Substitutions in a nanobody against Gluconobacter CheW

The target was CheW from Gluconobacter, a coupling protein of bacterial chemotaxis. The site lay mostly on beta strands, where hydrophobic side chains sit among charged ones. Every structure here was predicted, and the binding outcomes were computed from those structures, not measured.

Target sequence: MSQILIFSSNNQEYSIDIRCVKEIRNWINSTPVPDSSEFLEGIINIRGSVIPLIDFSKKINASGMKHEKKAIIVVEGNNKIISFSVEDVLEILDFEQENLKDFSNLNLNENCSFFEGIINLENRNIFKIDESLFIKDCIHGD

Starting nanobody: DVQLVESGGGLVQPGGSLRLSCAASESPHVMLRMAWYRQGPGEQRELVAVIRFSGGANYADSVKGRFTISRDNAKNMVYLLMSNLRPEDTAVYYCNRYKGGPWGQGTQVTVSS

Predicted structure:
Amino acid sequence: MSQILIFSSNNQEYSIDIRCVKEIRNWINSTPVPDSSEFLEGIINIRGSVIPLIDFSKKINASGMKHEKKAIIVVEGNNKIISFSVEDVLEILDFEQENLKDFSNLNLNENCSFFEGIINLENRNIFKIDESLFIKDCIHGD
Amino acid sequence: DVQLVESGGGLVQPGGSLRLSCAASESPHVMLRMAWYRQGPGEQRELVAVIRFSGGANYADSVKGRFTISRDNAKNMVYLLMSNLRPEDTAVYYCNRYKGGPWGQGTQVTVSS
Repeated sequence: MSQILIFSSNNQEYSIDIRCVKEIRNWINSTPVPDSSEFLEGIINIRGSVIPLIDFSKKINASGMKHEKKAIIVVEGNNKIISFSVEDVLEILDFEQENLKDFSNLNLNENCSFFEGIINLENRNIFKIDESLFIKDCIHGD
Repeated sequence: DVQLVESGGGLVQPGGSLRLSCAASESPHVMLRMAWYRQGPGEQRELVAVIRFSGGANYADSVKGRFTISRDNAKNMVYLLMSNLRPEDTAVYYCNRYKGGPWGQGTQVTVSS
């Protein structure tokens, strides 16, 4: 049994292991970085530390209407710290590994490389993020 | 587990207003989806209002248009502004995580002439 932080973007629910989450805060403007990846909003200063701010919606290559960014989630893994902007942060839940449907049996393309699968819990379908792969993918895009 | 402290209750005349406050007493708990509940004499506890981290709110039909839930994430505070109070709003009001755990003492609101 593990705990996951559930957040939303583009009318979808996503989750990440709570153990990697350092901070959750209201969205703030970032300083743009020249010649950077499409999904990098910029850099932000959190208590003296300069960290990248990733646009989660752009990172997952979501199409559709632009959504208002309301929250920032700061995560740490593999001795790296990043942050990403989302529409809202919803709750922390326990989940059972048995409820995770692996993407290996779905015909999905490379745009889902950091998703472990989908958690089906009651009437909710929640994409599960592999935090190590997500952080690695965000850093390499810089 | 989070300790939540409710305050701001009191005795008020019908048509009056009160502002309730909810503070988290322990760190590092992040107040995410938060709610106000109330329990009247001999009643079961009922949901009054819910607020998401981003500020989006939903209300029970009985209080819609009269109550406003709000939050200050920097201060880890949640509020309930109650306007146009009625005798049936008399209850102990509780703050908690939405569908969450242990209850505090609550704060008594009494609407009486």

Numbering runs sequentially along each chain, not by an antibody scheme. In the binder's CDR1, V30 lay against target I24, L32 against target V89, L90, E91 and I92, and R33 made a backbone hydrogen bond with target L90. In CDR2, R52, F53 and S54 met the target around D88 and V89. Each design was built on the best so far, the reference, and all substitutions are in the binder.

With L32W+F53Y, the nanobody was predicted to bind far less readily. No reliable pose emerged. F53 had nestled among target I24, R25, A71 and V89, and enlarging both it and L32 may have crowded the strands.

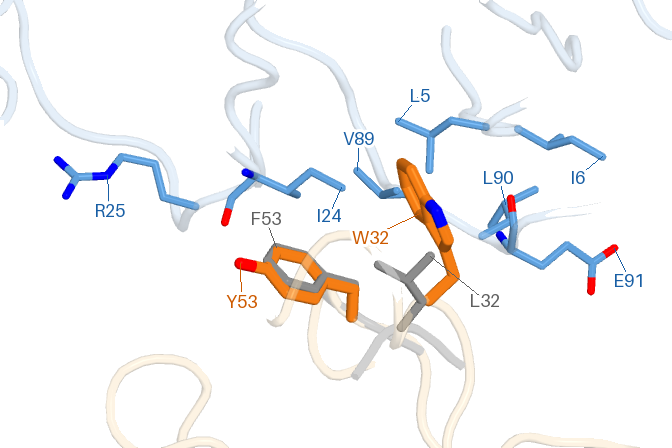
L32W+F53Y laid onto the earlier pose near target I24, V89 and E91, with old side chains gray, new ones orange and target residues blue. Here and below, any dashes link polar atoms that lie close in one sampled model; the description keeps to bonds found in a majority of the models.

Relative to the reference, P28M+Y98W seemed to favor complex formation in the model. Position 28 in CDR1 had no steady contact before or after, while the larger ring at 98 in CDR3 just grazed target E91. So little contact hardly explains the gain. This became the reference.

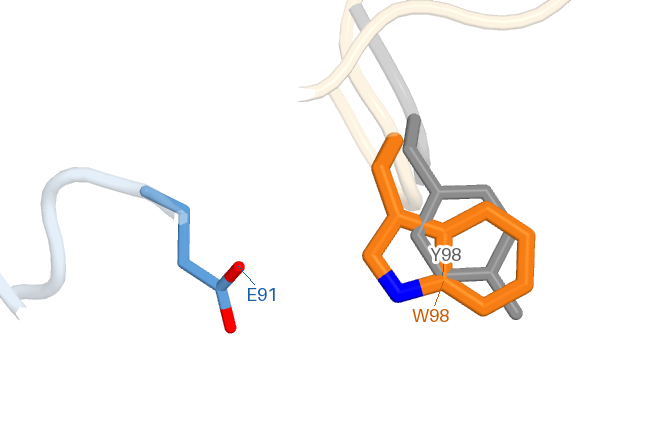
Y98W beside target E91.

Following L32W+R52Y, the target was expected to be bound far worse. R52 had rested against target D88, and the new complex could not be placed with confidence. Tryptophan at 32 was again a suspect, though removing a positive charge beside an aspartate could also have mattered.

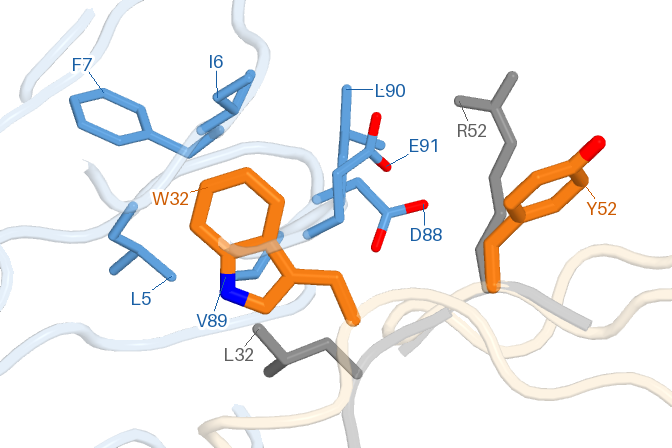
L32W+R52Y laid onto the earlier pose near target D88, V89 and E91.

After L32I+F53P, the modelled complex showed severely impaired binding. Its pose was uncertain. Isoleucine keeps leucine's size with different branching, but proline removes the aromatic ring and constrains the CDR2 backbone, making it the likelier cause.

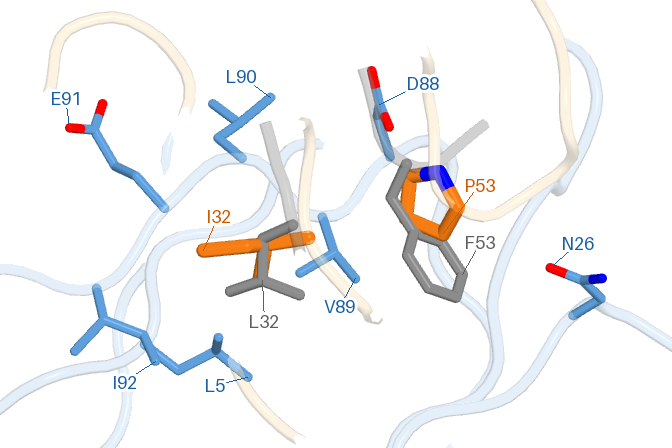
L32I+F53P near target N26, V89 and I92.

For S54A+K99N, the model expected binding to fall sharply. S54 had touched target K70 and hydrogen bonded to D88 through both side chain and backbone, whereas K99 had no steady contact. Alanine offers no hydroxyl and little surface, but without a dependable pose the cause stayed open.

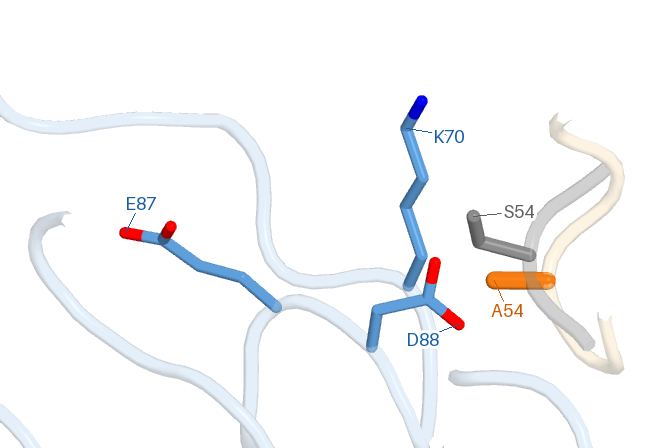
S54A near target K70, E87 and D88.

Carrying F53D+S54H, the nanobody was predicted to bind much less readily. No convincing arrangement was found. Aspartate put a charge where a ring had covered target I24, A71 and V89, a plausible penalty whatever histidine did beside D88.

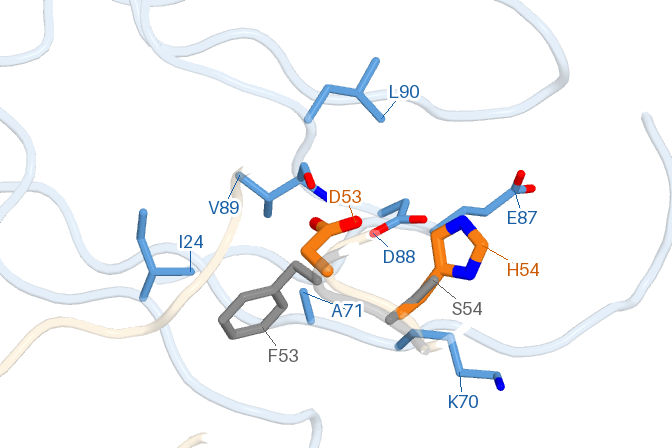
F53D+S54H laid onto the earlier pose near target I24, K70 and D88.

S54A+N58D seemed strongly to disfavor the modelled complex. Again the pose was unreliable. N58, like K99, had no steady contact, so two losses sharing S54A pointed toward alanine suiting the spot by target K70 and D88 poorly, without isolating it.

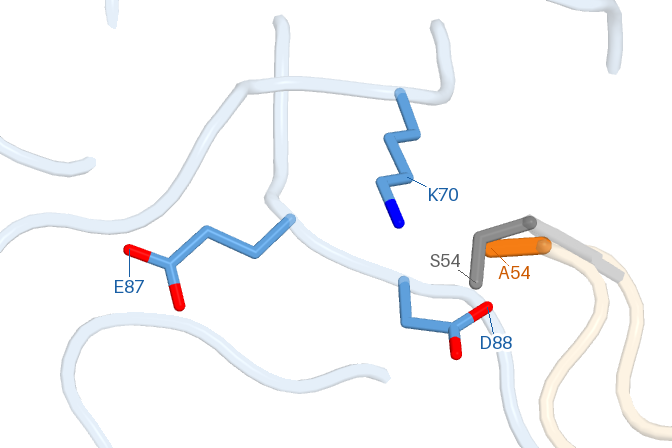
S54A beside target K70 and D88.

Following F53L+W98N, the target was expected to be held far more weakly. The model settled on no pose. Leucine is hydrophobic but lacks the flat face that had met target I24 and R25, and asparagine replaced the ring that had brushed E91.

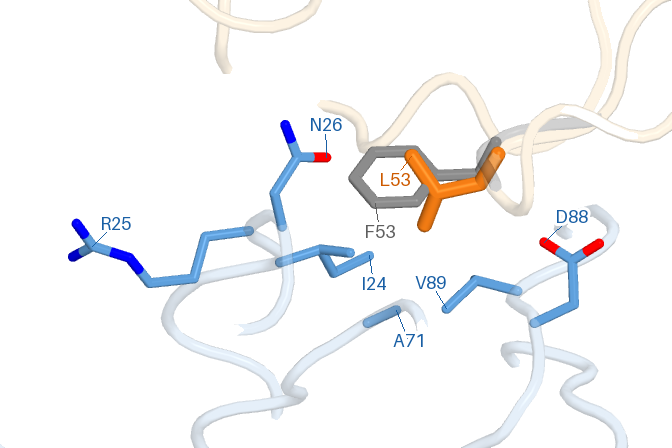
F53L laid onto the earlier pose near target I24, R25 and V89.

With L32P+S54L, the complex showed improved predicted binding. P32 kept target V89, E91 and I92 and added L5 and I24, perhaps because its compact ring let CDR1 settle closer. L54 gave up the hydrogen bonds to D88 but still lay against it and K70, so those bonds were dispensable here. Binder V30 gained packing on target I24 and binder R97 on I92, while binder R33 no longer sat near the like charge of target R124. The pair was carried forward, with credit shared.

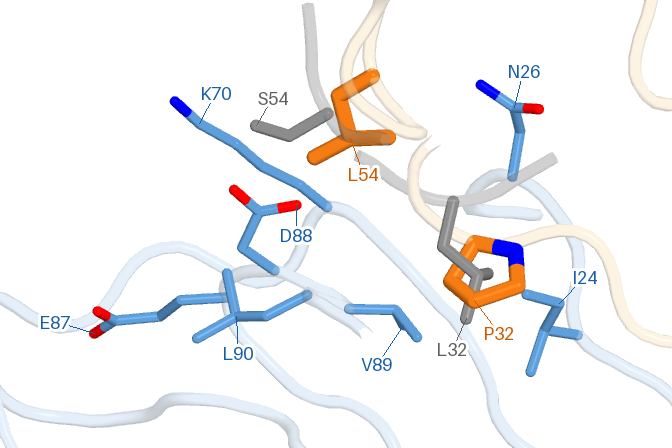
L32P+S54L near target I24, K70, D88 and V89.

For R33P+R52I, binding was predicted to drop steeply. No trustworthy pose remained. In the reference, R33 and R52 formed salt bridges with target E91 and D88, respectively, and neither replacement can. Proline also lacks an amide hydrogen, which may have disrupted the backbone bond to L90.

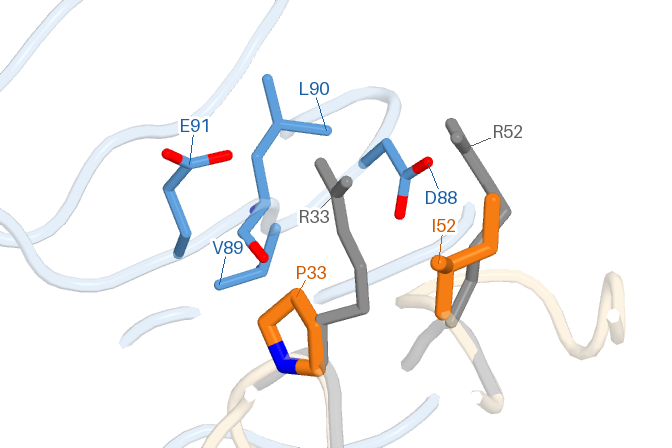
R33P+R52I laid onto the earlier pose near target D88, L90 and E91.

Given F53S+R97G, the nanobody was expected to bind far less readily. Its placement became uncertain. Both substitutions stripped away packing surface, serine from the patch around target I24 and V89, and glycine from beside I92.

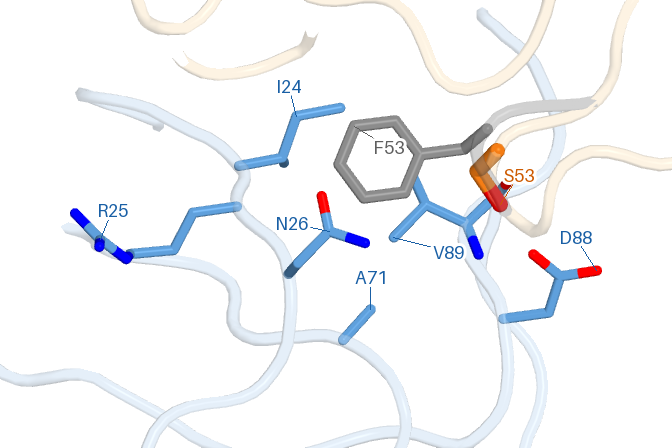
F53S laid onto the earlier pose near target I24, A71 and V89.

In the model, F53I+L54K weighed heavily against complex formation. There was no firm pose to inspect. Branched isoleucine probably could not fill in for the ring, and lysine, although it might pair with target D88, also brought positive charge next to K70.

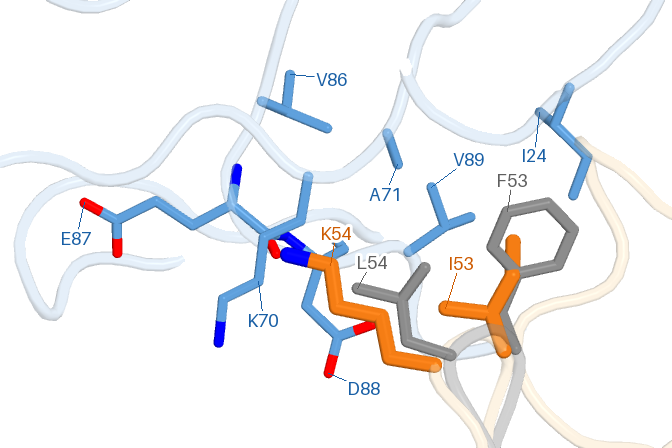
F53I+L54K laid onto the earlier pose near target I24, K70 and D88.

Following F53Y+L54I, the target was predicted to be bound much worse. This time contacts could be read. Y53 kept the phenylalanine's neighbors and added hydrogen bonds to the backbone of target I24, R25 and N26, while I54 still touched K70 and D88. Those contacts do not explain the loss, though burying a hydroxyl or changing the branching at 54 might carry a cost.

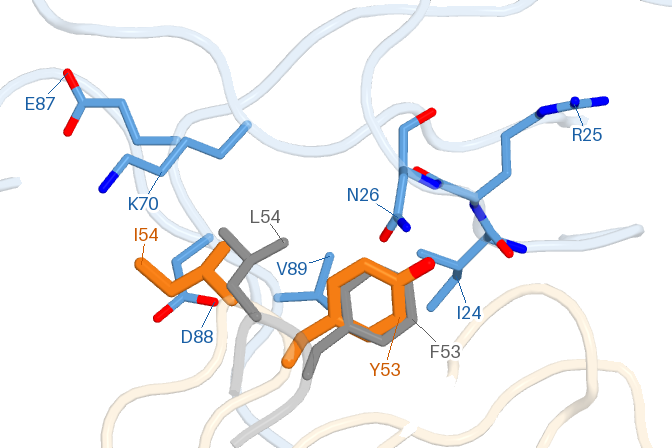
F53Y+L54I near target I24, R25, N26, K70 and D88.

After R52L+F53D, the computed complex showed greatly impaired binding. It had no dependable pose. The salt bridge to target D88 was no longer possible, and aspartate once more replaced the ring on a largely hydrophobic patch.

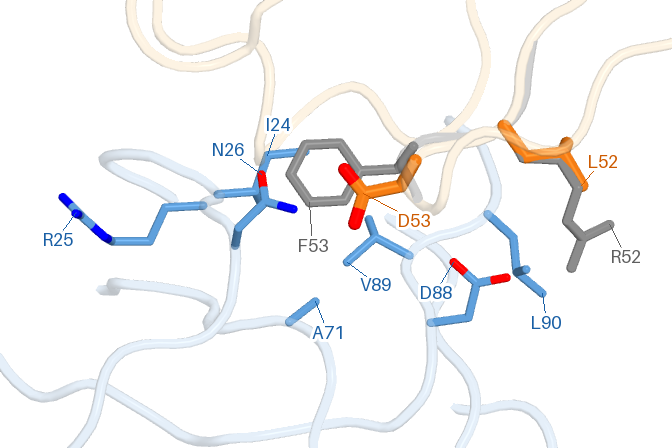
R52L+F53D laid onto the earlier pose near target I24, D88 and V89.

For M31L+R52E, the model expected binding to rise. L31 only brushed target I24, as methionine had. E52 gave up the salt bridge to D88 and barely reached L90, while binder R33 gained packing on target E91. Reversing a charge near an aspartate would normally look harmful, and the contacts leave the gain largely unexplained, but that bridge was evidently not required. This became the reference.

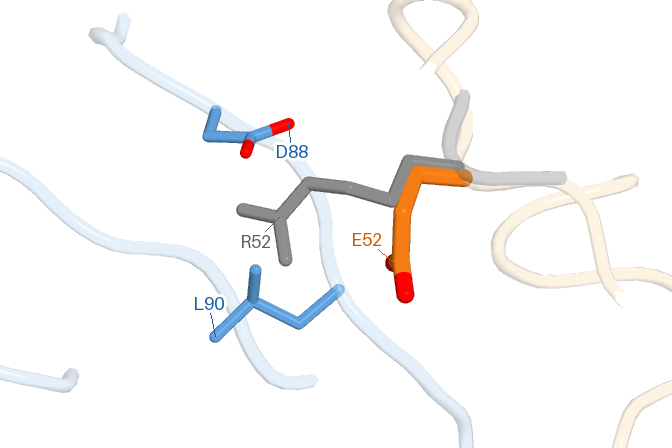
R52E near target D88 and L90.

With F53W+R97I, the nanobody was predicted to bind far less readily. No confident placement resulted. Tryptophan may have been too large for the space by target A71 and V89, and isoleucine may have fallen short of I92, which the long arginine had touched.

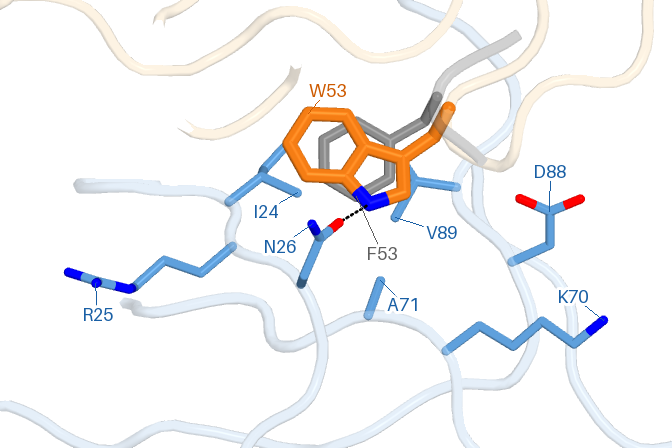
F53W near target I24, R25, A71 and V89.

The best design overall therefore carried P28M+M31L+L32P+R52E+S54L+Y98W. Its interface was modelled confidently, and its predicted binding was far better than the start's.

Final nanobody: DVQLVESGGGLVQPGGSLRLSCAASESMHVLPRMAWYRQGPGEQRELVAVIEFLGGANYADSVKGRFTISRDNAKNMVYLLMSNLRPEDTAVYYCNRWKGGPWGQGTQVTVSS

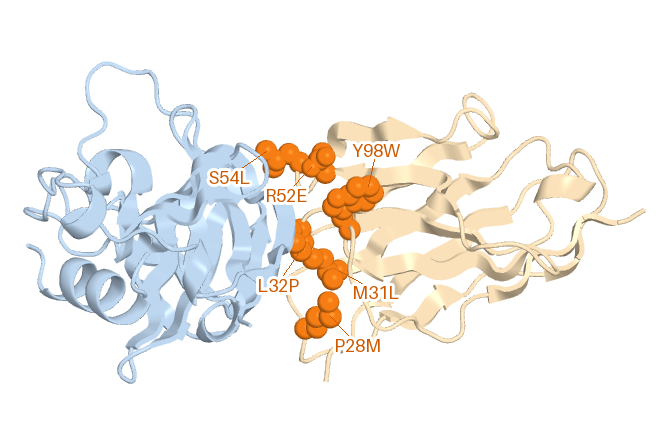
The whole final complex, with the target pale blue, the binder pale orange and side chains that differ from the start as orange spheres.

For this target, the predictions favor compact hydrophobic packing across the strands. Binder F53 covered target I24, R25, A71 and V89, and every design replacing it lost heavily, though always alongside another substitution. They also favor proline at binder 32, against target L5, I24, E91 and I92, together with leucine at 54, against K70 and D88, while V30 covered target V21 and I24.

Around that core, the favored design kept backbone hydrogen bonds from binder H29 to target I24 and binder R33 to target L90, the salt bridge from R33 to E91, and a hydrogen bond from framework N73 to target N26. The long side chain of binder R97 lay on target I92, and position 52 accepted glutamate. With the caveat that every change came in a pair, the predictions argue against replacing F53, tryptophan at 32, proline at 33, alanine at 54 and shortening R97. Extra hydrogen bonds or salt bridges alone were a poor guide to predicted binding.